# Changing a minibinder for mitochondrial zinc maintenance protein 1

The target is mitochondrial zinc maintenance protein 1 from Penicillium.

Target sequence: MKFLASSSNLLFRYTSESVIPPVAQRYLGSPVHPIRPKIAYMYQHRDPNILWWRVSVSHLNQFNRTIRSWCARRARIAFQEALRRQGYDKLGRPICPPSLMEKQALLGSFDITIRPSCVHQSFEAVQKDADFLLQGILKQRERRAERAKYKGRPS

Starting binder sequence: DEDKEYDKAMAKLIAFMKAQGLSDKQQEEHLETFDDWMNEFGPGMGMSVDEIKEMTLEYIKASLQ

Folding the sequences together gives this model.
């Protein structure tokens, strides 16, 4: 089950399944790589009850490393704040008091792809996009869950 | 404060690589690796900047063998 939302600056992809990122898959597929045992250990002991998320700079190869790193940092901050504004901590766990409201953790895998226009944007513009895109994905997810409920009922 | 931790990690990585006599190109390649790890699985699975720096140091040390 996959969800997509985009703006001129960012592309968000979400799936409810746990996904091992491409960089980690490269290390796990390289039997002689010196870091492979550590990467394998990390994924073997991964907490299955948190949101796993990554930032991709694959669309920014025309820029130097310092610019890519700066864009990635801004995107990480904006995404974590967007999560908080939706009632989640940085790992998708509910922040709200459990006694007042039953809120399920946001689980699975989230991919934040940074588009080239992001280089020229203020932090506030990047934050606004992150907030809007996350909200859109959560609404899409809610709508699909509602449709699944009705599919099993007599009409 | 991720900015301060990132800057400290970068400074330590660069100092180590300079002490080992790595070229500017070799240093840049390892810094690229560090940034890839920061993006791909560090913060998004709860790892600290310092943990990712230590992984990078281990990789650099292994590459010198």
């Amino acid at each position: 089950m996959k969800f997509l939302a985009s703006s001129s600056n960012l592309l968000f992809r979400y799936t409810s399944e746990s996904v091992i990122p491409p960089v980690a898959q490269r290390y796990l597929g390289s039997p002689v790589h010196p870091i492979r045992p550590k990467i394998a250990y990390m994924y073997q002991h991964r907490d299955p009850n948190i949101l796993w998320w990554r930032v991709s700079v694959s669309h920014l190869n025309q820029f130097n490393r310092t610019i890519r790193s700066w864009c990635a940092r801004r995107a990480r901050i904006a995404f974590q704040e967007a999560l908080r504004r939706q009632g989640y901590d940085k790992l998708g766990r509910p922040i709200c008091p459990p006694s007042l409201m039953e809120k399920q953790a946001l689980l699975g895998s989230f991919d934040i792809t940074i588009r080239p226009s992001c280089v020229h944007q203020s932090f506030e513009a990047v934050q606004k996009d992150a907030d809007f895109l996350l909200q859109g994905i959560l609404k899409q997810r809610e709508r699909r869950a509602e449709r699944a409920k009705y599919k099993g009922r007599p009409s | 404060d991720e900015d301060k931790e990132y800057d400290k990690a970068m400074a330590k990585l660069i100092a180590f690589m300079k002490a080992q006599g790595l070229s500017d190109k070799q240093q840049e390649e390892h810094l690229e690796t560090f940034d890839d790890w920061m993006n791909e699985f560090g913060p998004g699975m709860g790892m600290s900047v310092d943990e990712i720096k230590e992984m990078t140091l281990e990789y650099i040390k292994a590459s010198l063998q």

All structures here are computer models, and every effect on binding is predicted from them rather than measured.

1. The first mutant changes E to P at position 40 and E to G at position 58. Binder E40 rests against the target's P21 and V23 and forms a salt bridge with its R54, while binder E58 pairs with target K38. Where these changes are made, predicted affinity falls steeply. The model finds no convincing way to dock the mutant. Both changes remove a negative charge, and proline and glycine tend to destabilize helices, so either could be responsible. The starting design remains the template, the best design so far.

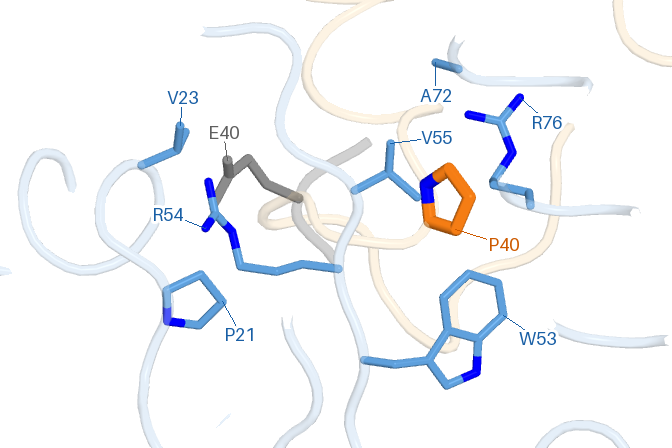
E to P at position 40, overlaid on the template's pose near target P21, V23 and R54, with the old side chain gray, the new one orange and target residues blue. The close-ups each come from a single predicted structure, whose polar contacts are dashed; the description keeps to bonds found in a majority of the models.

2. Next comes P to N at position 43, where the binder's proline lies against target W53 and R76. Here's what the change does in the model: it leaves affinity about the same. Asparagine keeps the contact with W53 and loses the one with R76, suggesting that proline's ring is not essential. The template stays.

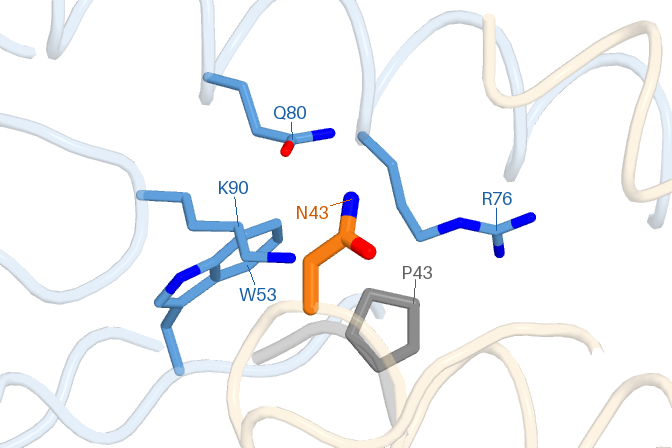
P to N at position 43, with target W53, R76 and Q80.

3. This mutant changes D to Y at position 35, replacing an aspartate that forms a salt bridge with target R65. By the model's reckoning, it is a far weaker binder than the template, and it is dropped. Tyrosine reaches target R65, R68 and S69 and hydrogen bonds to the backbone of R68. That extra contact apparently cannot replace a compact negative charge beside the arginines.

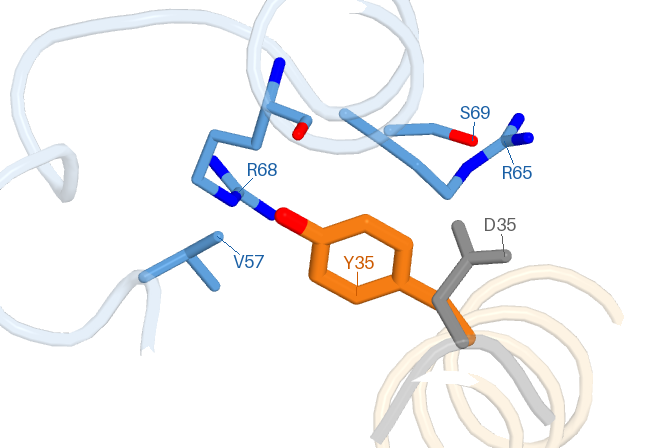
D to Y at position 35, with target R65, R68 and S69.

4. Three changes come together: E to R at position 32, F to M at 41 and P to E at 43. Binder E32 touches target R65 and pairs with R68, F41 sits against target A24, I39 and M42, and P43 meets W53 and R76. With these changes, predicted affinity is roughly preserved, and the template stays. The new arginine puts a positive charge close to target R68, the methionine lies against M42 and Y43, and the glutamate keeps W53 while hydrogen bonding to Q80. Gains and losses may cancel, or each may be small.

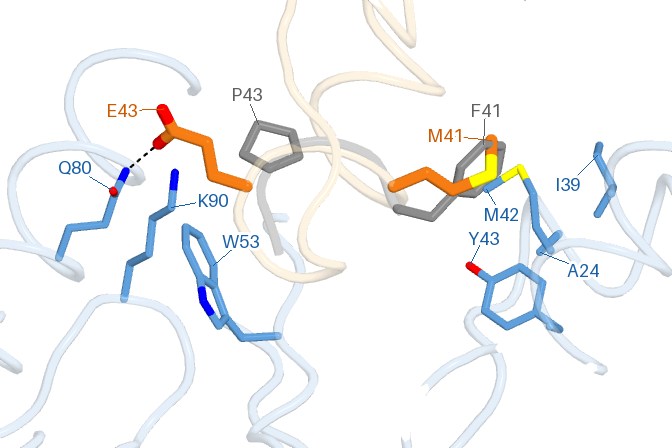
F to M at position 41 and P to E at 43, with target M42, Y43, W53 and Q80.

5. The changes here are E to K at position 2, L to V at 31 and N to Y at 39. Binder E2 forms a salt bridge with target R76, and L31 leans on R65. Binder N39 hydrogen bonds to R76 and, backbone to backbone, to target V55. Together the changes lower predicted affinity sharply. No reliable bound arrangement emerges, and the mutant is discarded. Reversing a charge and adding a bulky ring near R76 are both plausible causes, though neither is tested alone.

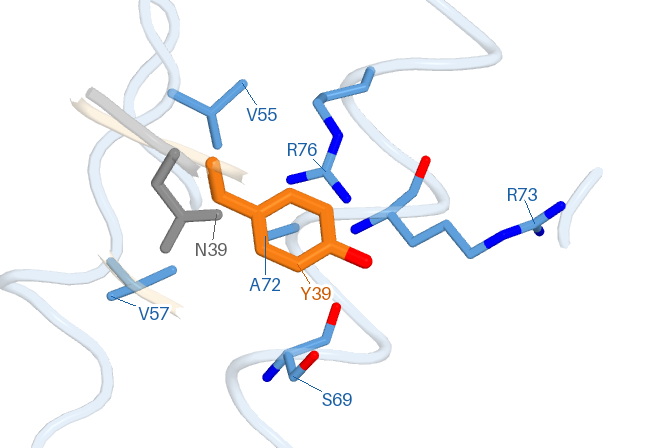
N to Y at position 39, overlaid on the template's pose near target V55 and R76.

6. This mutant changes E to T at position 32, F to P at 41 and M to F at 47. The binder's E32 contacts target R65 and R68, its F41 contacts A24, I39 and M42, and its M47 also meets M42. The model rates it a weaker binder than the template, which stays. The new phenylalanine still reaches target M42, but threonine only grazes R65, and proline only brushes M42 and Y43. Lost hydrophobic packing at 41 is a reasonable suspect, since methionine there retains more contact and is tolerated in mutant 4.

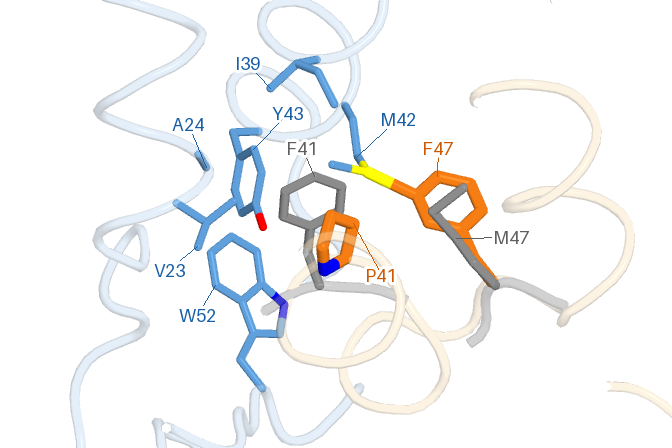
F to P at position 41 and M to F at 47, with target I39, M42 and Y43.

7. Now come E to W at position 32 and D to W at 35, replacing the binder's partners for target R68 and R65. Where both changes are made, computed affinity plunges, so neither is kept. Both tryptophans touch target S69, and the one at 32 also reaches R65 and T66. Both salt bridges disappear, as do the binder's E28 salt bridge and L31 contact with R65. The large rings probably disrupt the cluster around that arginine.

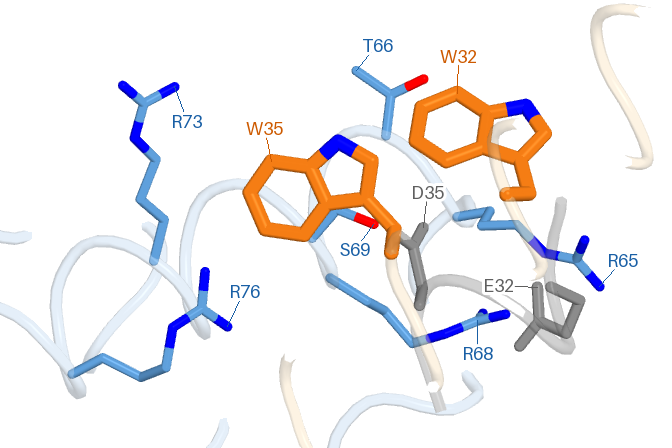
E to W at position 32 and D to W at 35, with target R65, T66, R68 and S69.

8. This mutant changes M to L at position 10 and D to H at 35. Binder M10 only skims target R65, while D35 forms a salt bridge with it. The pair lowers predicted affinity and is set aside. Leucine makes no consistent contact, and histidine settles against target S69 without the salt bridge. Leucine may contribute, but the result fits the other replacements of D35, which also swap its charge for a ring.

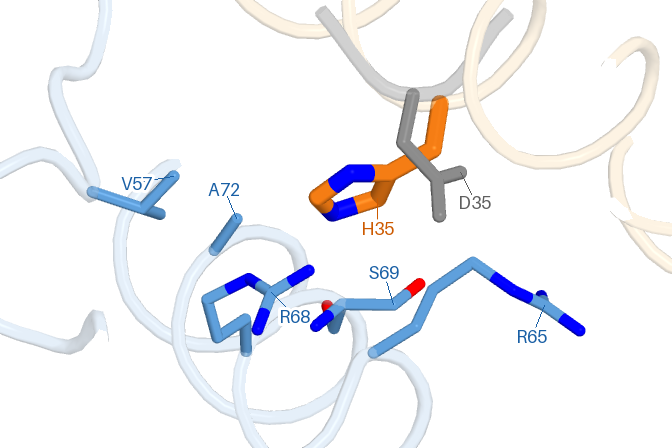
D to H at position 35, with target R65, R68 and S69.

9. The next change is D to F at position 7, where the binder's aspartate has no lasting contact with the target. By the model's reckoning, this mutant is a stronger binder, and it becomes the template. Phenylalanine lies against target R73. Aromatic rings suit arginine's flat, charged head and its hydrocarbon stem, which likely explains the gain. Elsewhere, binder E40 picks up hydrogen bonds to the backbone of target V23 and A24, while E58 loses its salt bridge with K38.

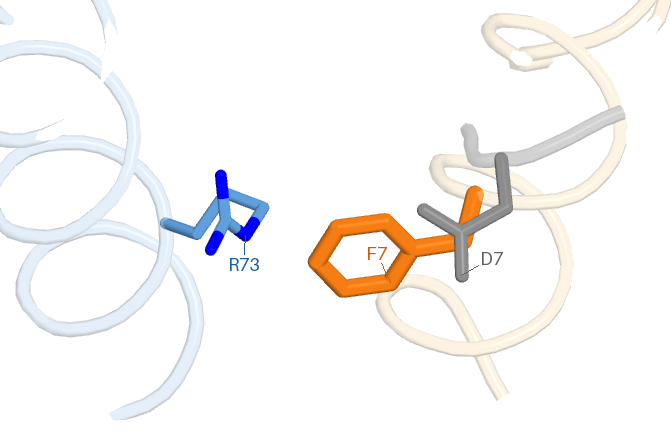
D to F at position 7, with target R73.

10. This mutant changes D to K at position 24 and W to F at 37. Binder D24 does not consistently touch the target, whereas W37 lies against target Y27 and I35 and hydrogen bonds to Y27. With both changes, modelled affinity holds about level, and the template stays. Lysine finds no regular partner either. Phenylalanine keeps the ring contact with Y27 but gives up I35 and the hydrogen bond.

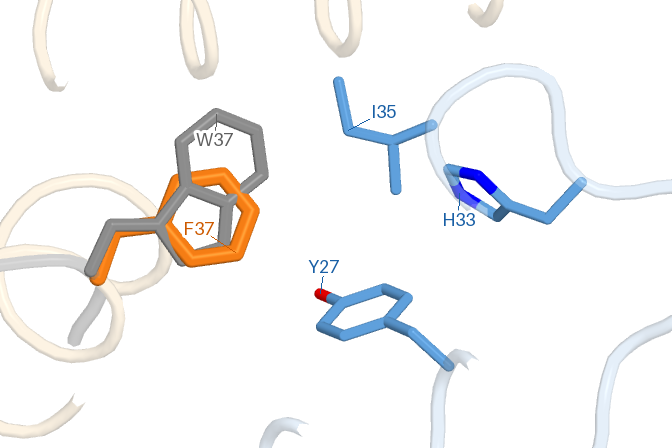
W to F at position 37, with target Y27, H33 and I35.

11. Here W to F at position 37 is made alone, again replacing the ring beside target Y27 and I35. It leaves predicted affinity essentially unchanged and is not adopted. Phenylalanine again touches only Y27. A smaller aromatic ring seems sufficient, and the tryptophan's hydrogen bond looks dispensable.

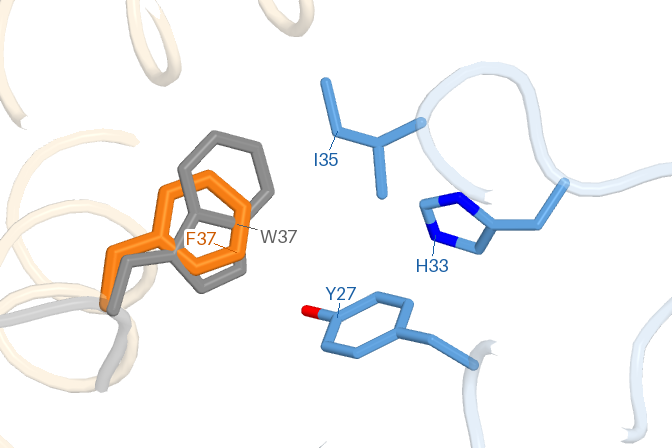
W to F at position 37 on its own, with target Y27, H33 and I35.

12. This mutant changes T to V at position 33, where the binder's threonine makes glancing contact with target Y27. The model judges it a weaker binder than the template, which stays. Valine touches Y27 just as lightly. Binder E40 loses its hydrogen bonds to the target backbone and E58 regains K38, but the contacts offer no clear explanation.

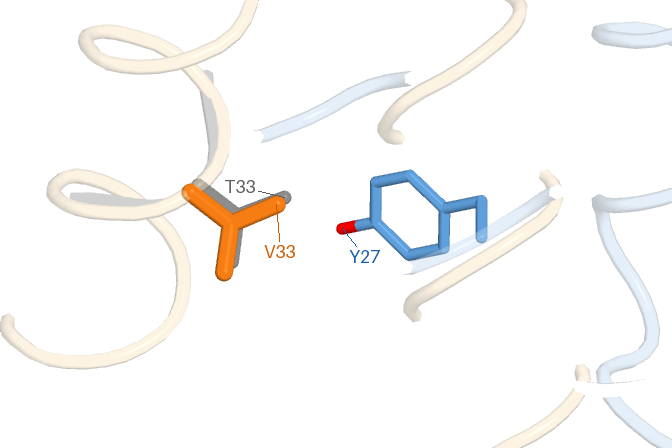
T to V at position 33, with target Y27.

13. Next are D to N at position 3 and I to V at 52. In the current template, binder D3 forms a salt bridge with target R73, and I52 has no regular target contact. Where these changes are made, predicted affinity climbs, and both enter the template. Asparagine hydrogen bonds to R73, valine still has no target partner, and binder D35 gains a hydrogen bond to target S69. A neutral partner seems adequate for R73, though an effect of valine on the binder's own packing could equally explain the gain.

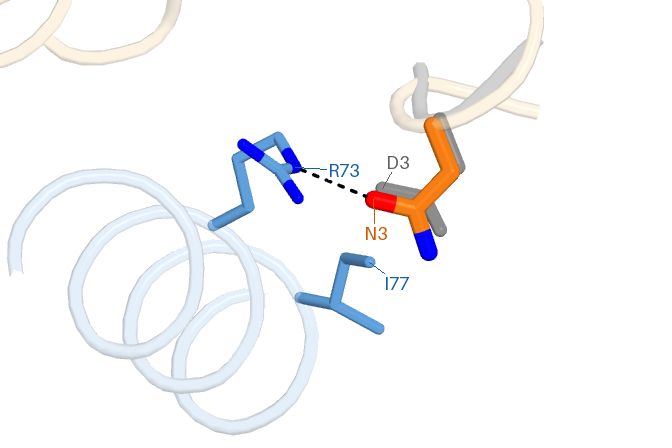
D to N at position 3, with target R73 and I77.

14. This mutant changes M to E at position 10, where methionine sits at the fringe of target R65. The change keeps computed affinity about where it is, and the template stands. Glutamate does form a salt bridge with R65. That arginine already pairs with binder E28 and D35, so another acid may have little to add.

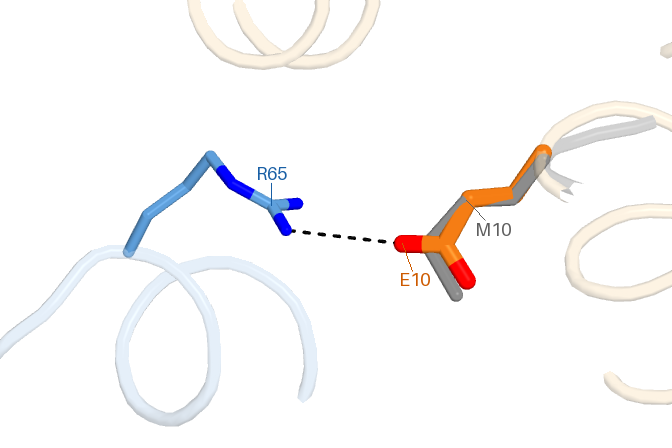
M to E at position 10, with target R65.

15. The changes are E to D at position 32 and G to A at 44. Binder E32 touches target R65 and pairs with R68, while G44 hydrogen bonds backbone to backbone with target W53. By the model's reckoning, this mutant binds more weakly, and it is rejected. Aspartate preserves glutamate's contacts. Alanine touches W53 but loses the backbone bond, making one to target R46 instead. Its methyl group may prevent the close approach that glycine allows, although binder E28 and D35 also lose packing against R65, and either change could be involved.

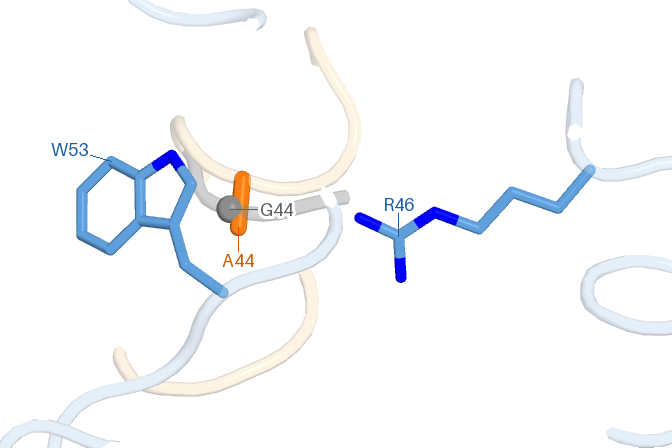
G to A at position 44, with target R46 and W53.

16. This mutant changes E to Y at position 28, M to F at 45 and M to Q at 47. In the template, binder E28 lies along target R65 and forms a salt bridge with it, M45 touches Y43, and M47 touches M42. With these changes, predicted affinity rises, and all are kept. Tyrosine rests against R65 and hydrogen bonds to its backbone. Phenylalanine spreads across target M42, Y43 and R46, while glutamine scarcely reaches M42. Broader aromatic packing is a plausible reason, but no single change can take the credit.

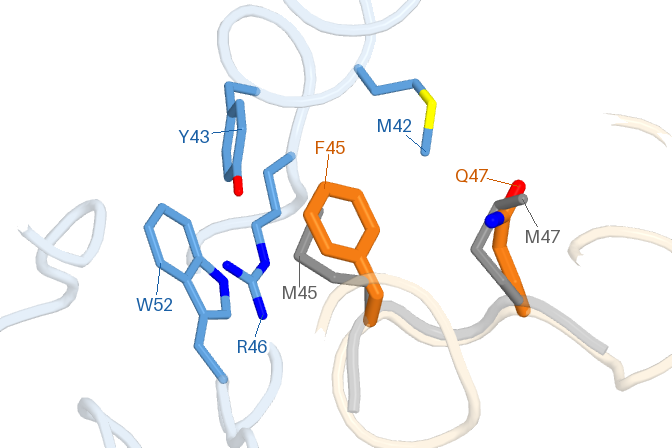
M to F at position 45 and M to Q at 47, with target M42, Y43 and R46.

Mutant 16 is the best design overall, with a confidently modelled interface and far stronger predicted binding than the start. It carries D to N at position 3, D to F at 7, E to Y at 28, M to F at 45, M to Q at 47 and I to V at 52.

Final binder sequence: DENKEYFKAMAKLIAFMKAQGLSDKQQYEHLETFDDWMNEFGPGFGQSVDEVKEMTLEYIKASLQ

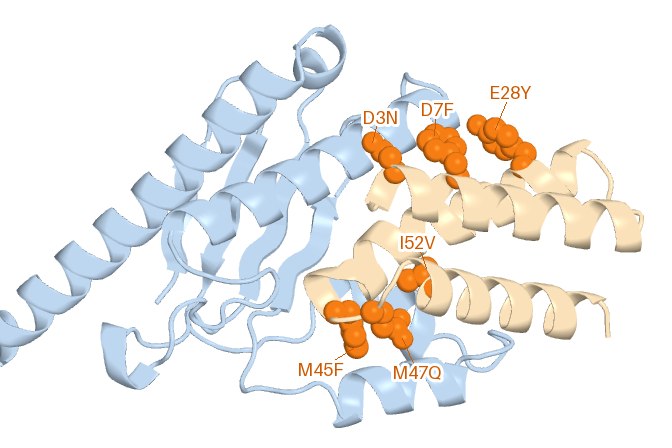
The final complex, with the target pale blue, the binder pale orange and side chains that differ from the start as orange spheres.

For this target, the predictions favor a mix of acids and aromatic rings against its arginines. The clearest single-change results support aspartate at binder position 35, facing target R65, and phenylalanine at 7, against R73. The best design also places Y28 against R65 and N3 against R73, and retains E32 for R68, E2 and N39 for R76, and E40 for R54.

Around target M42 and Y43, the models favor sizeable hydrophobic side chains at binder positions 41 and 45. Either tryptophan or phenylalanine at 37 serves target Y27. Binder N39 and G44 make backbone bonds to the target strand at V55 and W53 and look worth keeping, while position 43 tolerates polar replacements.

The predictions argue against rings at 35 and valine at 33. Less certainly, because they come with other changes, they also disfavor proline at 40 or 41, glycine at 58, alanine at 44, lysine at 2 and tyrosine at 39. An extra salt bridge to the already well-partnered R65 brings no predicted benefit.